The difficulty of this site lay in its mixture. The target, a TfoX N-terminal domain-containing protein from Pseudomonadota, offered a nonpolar surface built from F27, I41, F67, I68, Y69, V76 and L78, but arginines (R22, R24, R50, R72) and acids (E44, E112) were scattered around it. A binder had to cover the greasy part while giving the charges suitable partners. Every structure and every outcome described here was computed, and none was measured in a laboratory.

Target sequence: MAVSREFLDHVQDALTSLGAVRVRRMFGGAGLYWQDVFFAILSEETLYFRVDEKTEPDYIAAGCDPFIYQQRGKTVKLPYYAVPEALFDEPESMEAWARDAIAAALRVKKKES

Starting binder sequence: QEEEEEFDFSSISERIDWVRFGLIRVLKTRDERYIREAISVIKKWLKSDKVSPAIRKILKRILKKAEKLL

Co-folded model of the target and the binder:
Amino acid sequence: MAVSREFLDHVQDALTSLGAVRVRRMFGGAGLYWQDVFFAILSEETLYFRVDEKTEPDYIAAGCDPFIYQQRGKTVKLPYYAVPEALFDEPESMEAWARDAIAAALRVKKKES
Amino acid sequence: QEEEEEFDFSSISERIDWVRFGLIRVLKTRDERYIREAISVIKKWLKSDKVSPAIRKILKRILKKAEKLL
């Protein structure tokens, strides 16, 4: 299923405080970028944020699921977690979690050098 | 602003994230539209001189899996 325009607009509205968020559509999903930093994925009407070892525990504590495929003896996991649904009603928290995802993506990029 | 672009592989983590996302979508949906999109995109990437040998190997593996699902 492709990402609906309605859901994409909903997410972009929730992230307005970040300024311009660029969108790339592929494989029926979408990737979100802040100043060329890939920090979020939209898939199946769900928003996922990039994590690293510093931020992942917050998602686990909140009971959020990772973006993962586990079937037929195959496991493929991305370092992305579904955001707590309550964030859509809490703009300051949504901004904080989004900035933490951006920071996680930047930390990972730095380790690659 | 939404557009399809050739990937600029500015970071290894970004490339790996997109490759794994595509793999999950192909495996989960088995939707011919997404399988054909994945094949098209992967073939375009494989023509690029900027794809590292490690990423090229991963892309070839995913391409093979996607083609088997058609």
């Amino acid at each position: 299923m492709a990402v609906s325009r309605e859901f994409l607009d909903h997410v972009q509205d929730a992230l307005t405080s970040l300024g311009a968020v660029r969108v790339r559509r592929m494989f029926g999903g979408a990737g979100l970028y802040w100043q060329d930093v890939f920090f979020a994925i939209l898939s199946e009407e769900t928003l996922y944020f990039r994590v690293d070892e510093k931020t992942e525990p917050d998602y686990i504590a909140a009971g959020c699921d990772p973006f993962i495929y586990q079937q037929r003896g195959k496991t493929v996991k991305l370092p992305y977690y579904a955001v707590p649904e309550a964030l859509f009603d809490e703009p300051e928290s949504m901004e904080a979690w989004a900035r933490d995802a951006i920071a996680a993506a930047l930390r990972v990029k730095k380790k690659e050098s | 602003q939404e557009e399809e672009e050739e990937f600029d592989f500015s970071s290894i983590s970004e490339r790996i994230d997109w490759v794994r996302f595509g793999l999950i979508r192909v495996l989960k949906t088995r939707d011919e539209r997404y399988i054909r999109e994945a094949i098209s995109v992967i073939k375009k990437w494989l023509k690029s001189d900027k794809v590292s040998p490690a990423i090229r190997k991963i892309l070839k593996r995913i391409l093979k899996k996607a083609e088997k699902l058609l």

The starting binder, a 70-residue helical minibinder, laid its helix 2 across the site. Binder F21 and I24 covered nonpolar target residues, while binder E14, D17 and K28 formed salt bridges with target R24, R50 and E44. Helix 3 approached target F27 from the side. This design was the first incumbent.

### R20L

The mutation replaced a charged residue in helix 2 of the binder. R20 had packed against target V76 and L78 without pairing with any target acid. The variant scored about level with the incumbent, which stayed in place. L20 kept the contact with L78 but lost the one with V76. Since the arginine's charge had no partner on the target, its removal probably cost little.

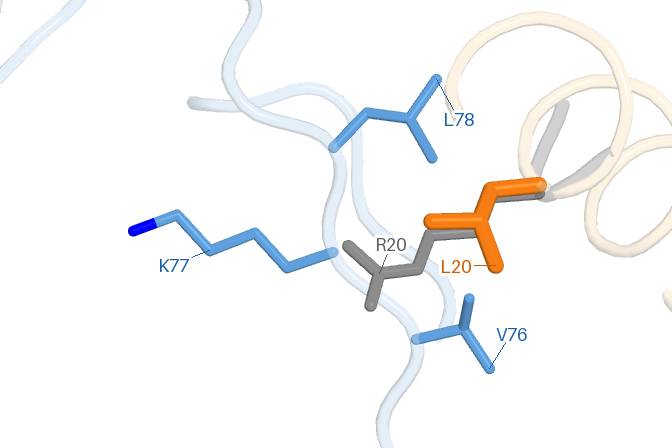
R20L beside target V76, K77 and L78, with the old side chain in gray, the new one in orange and the target in blue. Throughout, dashed lines are the polar contacts of just the one model drawn; the discussion ignores those that don't recur across predictions.

### R25Q

Also in helix 2, binder R25 had done three things: its side chain hydrogen-bonded to the backbone of target F27, it packed on F27, and it formed a salt bridge with target E44. The mutation to glutamine removed the charge but kept a polar side chain. The score hardly moved, and the incumbent was retained. Q25 still packed on F27 and hydrogen-bonded to its backbone. The salt bridge to E44 was gone, as was the one between binder E14 and target R24. The contacts that survived may have been enough to hold the score.

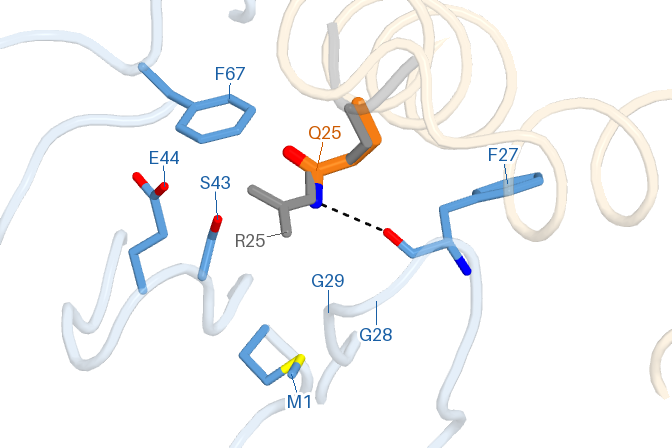
R25Q near target M1, F27, G28, G29, S43, E44 and F67.

### E2K

E2 sat in helix 1, near the start of the binder, where it formed salt bridges with target R5 and R25 and packed on L8 and R25. The mutation reversed its charge. Even so, the variant was nearly indistinguishable from the incumbent, which was not replaced. K2 made no lasting contact with the target, as might be expected of a positive charge facing arginines. The lost salt bridges apparently contributed little to the predicted binding.

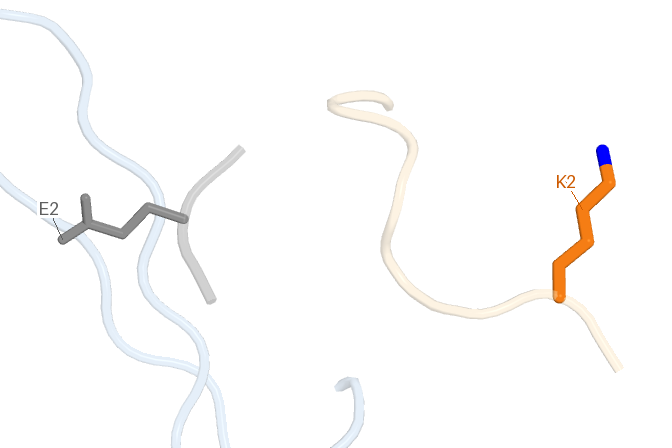
E2K, with the old binder laid onto the new pose and no target residue close enough to be drawn.

### E3D

Next along helix 1, binder E3 had only grazed target V23 and R24. The mutation shortened the side chain and kept its negative charge. The result was another near tie, and the incumbent carried on. D3 no longer reached the target in any steady way. With so slight a contact to begin with, there was probably little to lose.

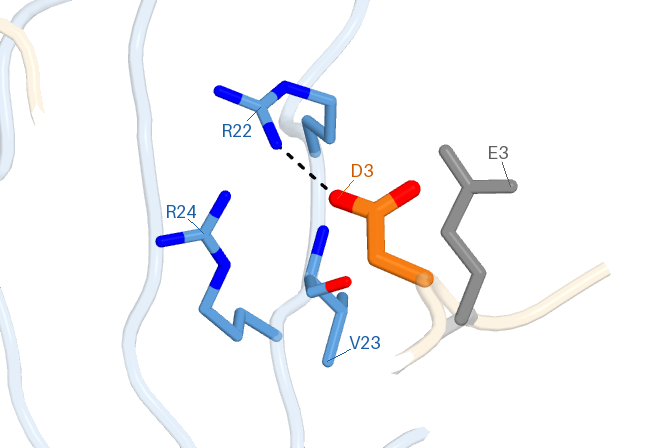
E3D near target R22, V23 and R24.

### I12V

Binder I12, in helix 2, had made only a glancing contact with target E112. The mutation trimmed it to a slightly smaller nonpolar residue. The variant matched the incumbent closely and was not carried forward. V12 packed on E112, and its backbone hydrogen-bonded to that residue. These extra contacts did not show up in the score, and the model gives no clear reason why.

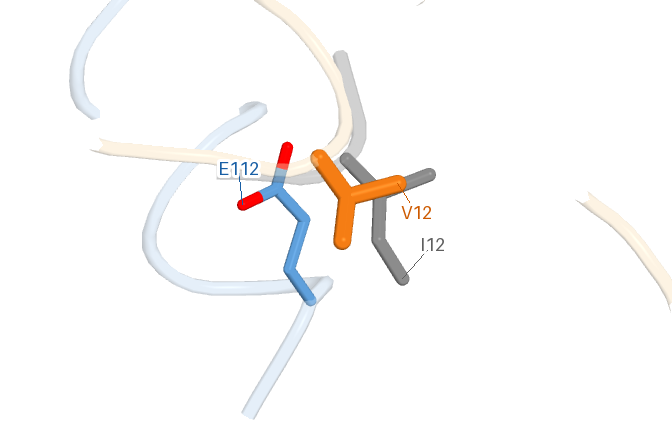
I12V beside target E112.

### L23V

L23 packed on target V76 from helix 2 of the binder. Here the mutation again removed a little nonpolar bulk. The score stayed about where it was, and so did the incumbent. V23 still packed on V76, and a nearby clash of like charges, binder R30 against target R72, eased. Both side chains are nonpolar, which probably explains why the exchange was tolerated.

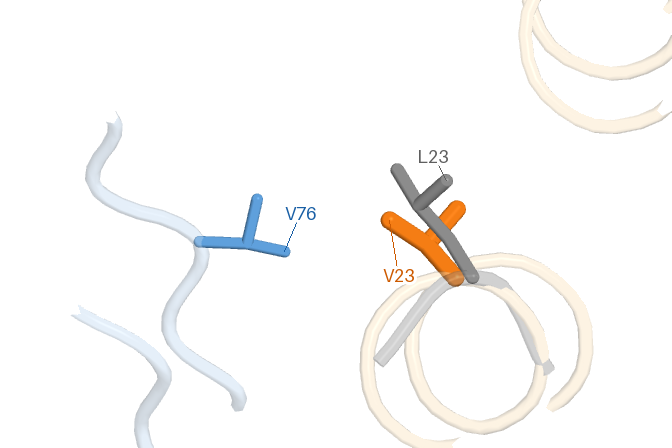
L23V against target V76.

### F7I

In helix 1, binder F7 had just brushed target M26. The mutation exchanged its aromatic ring for a branched aliphatic chain. The variant came out roughly equal to the incumbent, which was kept. I7 brushed both R24 and M26 of the target. A residue at the edge of the interface, touching this lightly, probably had little influence either way.

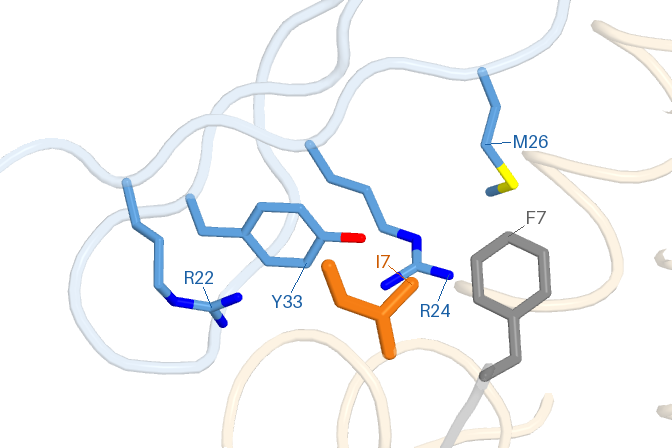
F7I near target R22, R24, M26 and Y33.

### W18M

W18 was one of the most heavily engaged residues in the binder's helix 2. It packed on target R24, M26, F27, G31 and F38 and hydrogen-bonded to Y33. The mutation substituted a flexible, nonaromatic side chain. The variant scored far below the incumbent and was dropped. The model could not place the altered binder reliably, so M18 has no contacts worth reading. Losing the tryptophan's many contacts may have contributed, but the model does not show how.

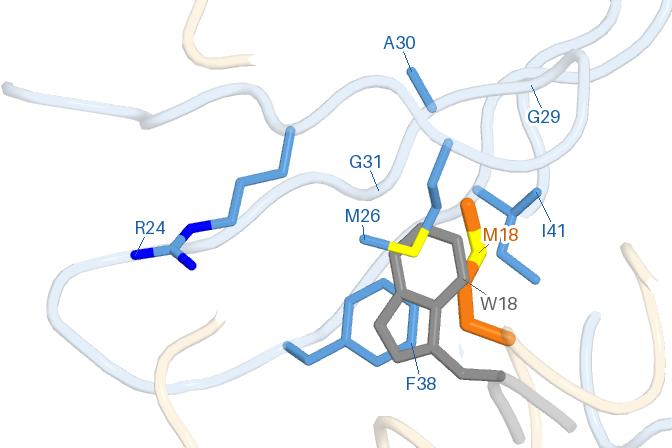
W18M near target R24, M26, G29, A30, G31, F38 and I41.

### A38L

Binder A38, in helix 3, packed on target F27 with its single methyl group. The mutation enlarged that side chain and kept it nonpolar. The variant scored far above the incumbent and took its place, so L38 was present in everything tried afterward. The listed partner was still F27 alone. A likely reason is that leucine offered this aromatic residue more nonpolar surface than alanine could.

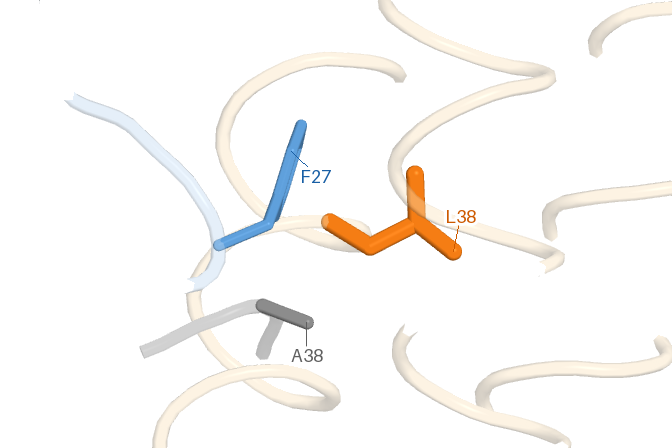
A38L against target F27.

### R25Y

This mutation returned to binder position 25, where the arginine still hydrogen-bonded to the backbone of target F27, packed on F27 and paired with E44. Tyrosine brought an aromatic ring and no charge. The variant scored far below the incumbent and was rejected. Y25 packed on F27 and G28, but both the hydrogen bond and the salt bridge were missing, and binder E37 lost its packing on target M26. Glutamine had also given up the salt bridge, at little cost in the earlier incumbent, so the lost hydrogen bond or the bulky ring is the likelier cause.

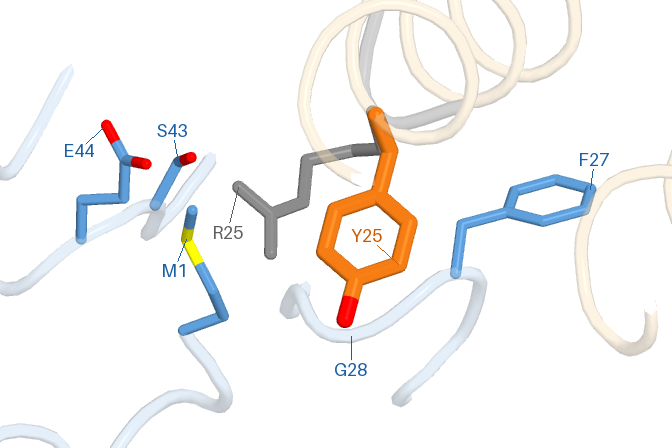
R25Y near target M1, F27, G28, S43 and E44.

### D8N

D8, in helix 1 of the binder, had no steady contact with the target. The mutation removed its negative charge with almost no change in size. The score was essentially unchanged, and the incumbent remained. N8 made no steady contact either, which fits a position that took no direct part in the interface.

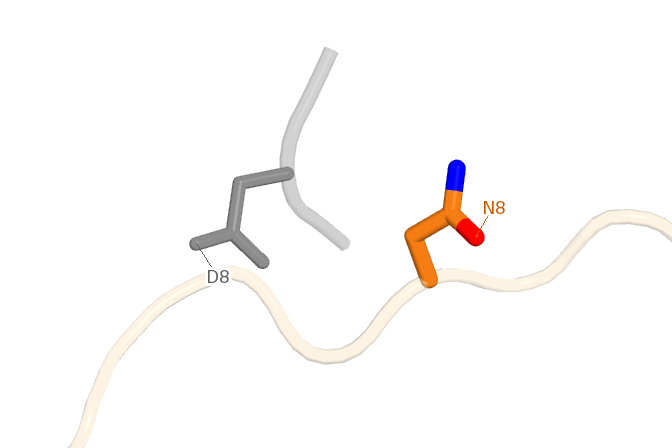
D8N, with the old binder laid onto the new pose and no target residue close enough to be drawn.

### Y34F

In the incumbent, binder Y34 packed on target F27 and G28 from helix 3. The mutation removed only its hydroxyl group. The two designs scored about alike, and tyrosine was kept. F34 packed on the same two residues. The hydroxyl had no hydrogen bond to the target in this incumbent, so its loss probably mattered little.

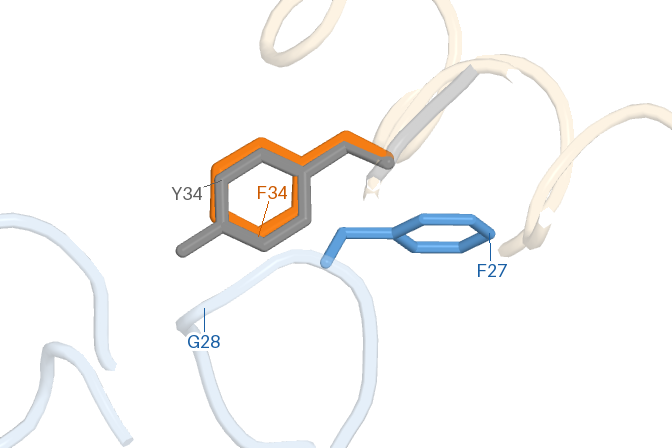
Y34F against target F27 and G28.

### W18I

Position 18 was tested again, now with L38 in the background. The tryptophan still packed on target R24, M26, F27, G31 and F38 and hydrogen-bonded to Y33. The mutation replaced it with a smaller, branched aliphatic residue. The variant scored above the incumbent and became the new one. I18 kept M26, F27 and F38 but gave up R24, G31 and the hydrogen bond. Nearby, binder F21 gained packing on M26 and lost G29, while binder D17 no longer packed on F38. The compact side chain may have suited the nonpolar part of this patch, though the contacts do not explain why isoleucine succeeded where methionine had failed, and the two were tried in different incumbents.

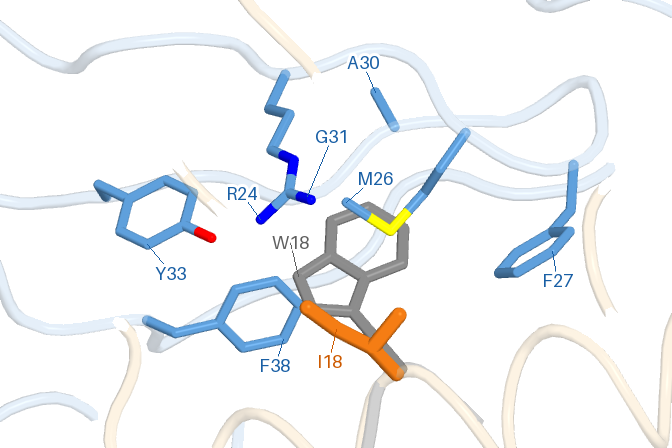
W18I near target R24, M26, F27, A30, G31, Y33 and F38.

### L23Y

Binder L23 still packed on target V76. This time the mutation introduced a larger, aromatic side chain with a hydroxyl group. The variant ended about even with the incumbent, and leucine stayed. Y23 also packed on V76. Elsewhere, binder F21 gained packing on L78, and binder R25 gained a hydrogen bond to S43. Tyrosine's ring probably served as an adequate nonpolar partner for V76.

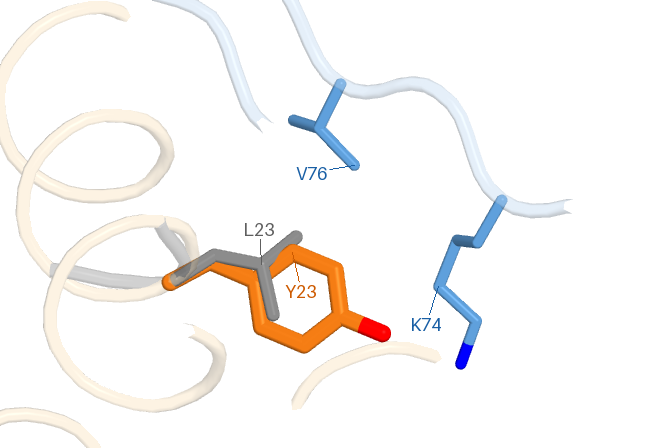
L23Y near target K74 and V76.

### S10L

S10 lay in the loop before helix 2 of the binder and had no steady contact with the target. The mutation put a nonpolar side chain there. Its score was about the same as the incumbent's, and it was not adopted. L10 only skimmed target Y33 and F38. Around it, binder F9 gained packing on Y33 and D36, and binder S11 gained a hydrogen bond to E112. In exchange, binder I12 lost its packing on E112, and binder E14 lost both its packing on Y33 and its hydrogen bond to it. These gains and losses may have roughly canceled.

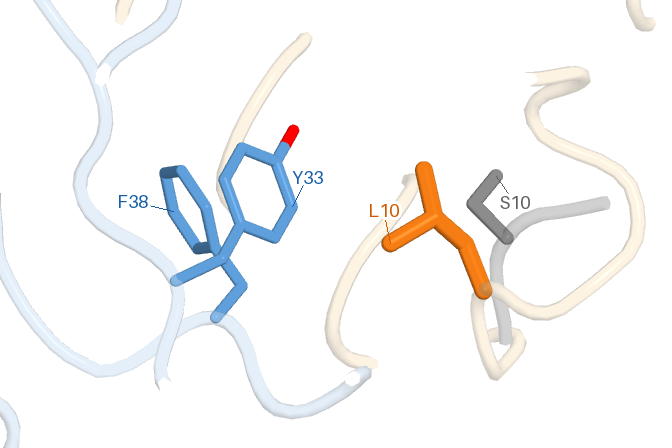
S10L near target Y33 and F38.

### G22S

Binder G22, in helix 2, had lightly touched target F27. The mutation added a small polar side chain. The variant scored far below the incumbent and was set aside. S22 packed on F27, binder R20 gained V76, and binder F21 gained G29, but binder L23 lost its packing on V76. There may have been too little room beside F27 for even a small side chain, although the contacts alone do not account for so large a drop.

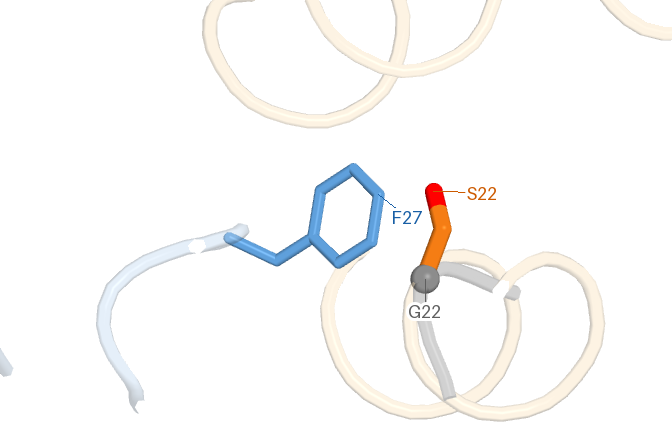
G22S against target F27.

### L23D

The last mutation at position 23 replaced leucine, still packed on target V76, with a negatively charged residue. The variant scored far below the incumbent, which stood. The model gave no dependable placement for the binder, so the contacts of D23 remain unknown. A charged side chain is a poor partner for nonpolar V76, which probably contributed.

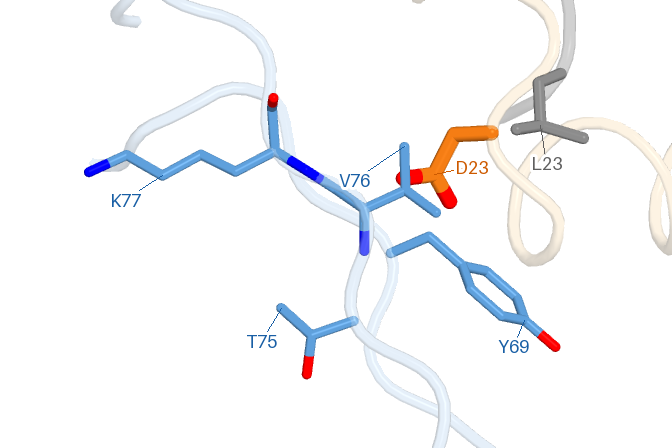
L23D near target Y69, T75, V76 and K77, with the variant laid onto the earlier design's pose.

### What this target wants from a binder

The best design overall was the starting binder with two mutations, A38L and W18I. It scored far above the start, and its interface was predicted with confidence.

Final binder sequence: QEEEEEFDFSSISERIDIVRFGLIRVLKTRDERYIRELISVIKKWLKSDKVSPAIRKILKRILKKAEKLL

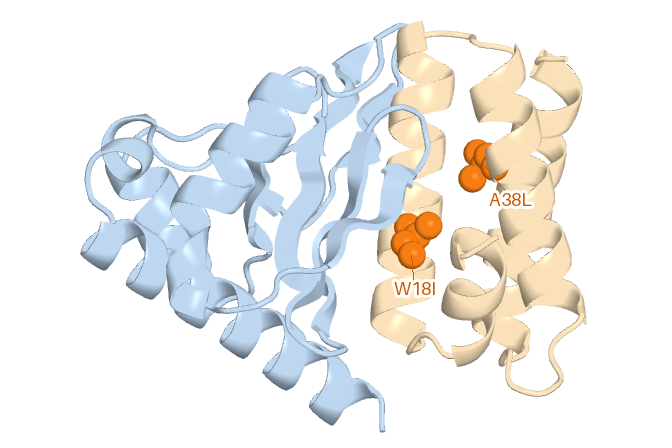
The whole final complex, with the target in pale blue, the binder in pale orange and the side chains that differ from the start as orange spheres.

The predictions favored a nonpolar core in helix 2 of the binder, joined by helix 3. At position 38, leucine was strongly preferred to alanine against target F27. At position 18, isoleucine was favored over tryptophan once L38 was present. Methionine did badly there, but in the earlier incumbent, so the two results are not a clean comparison. Position 23 accepted leucine, valine or tyrosine against V76, but not aspartate. F21 and I24 covered much of the remaining nonpolar surface, though neither was tested.

Position 25 favored a polar side chain able to hydrogen-bond to the backbone of F27. Arginine and glutamine both did so, while tyrosine did not and fared far worse. Position 22 favored glycine over serine. E14, D17 and K28 paired with target R24, R50 and E44, a sensible match of charges that was never tested directly.

The tested changes at positions 2, 3, 7, 8 and 10, toward the start of the binder, made little difference. The predictions advised against placing a charge opposite V76, adding bulk beside F27 at position 22, or giving up the polar contact at position 25.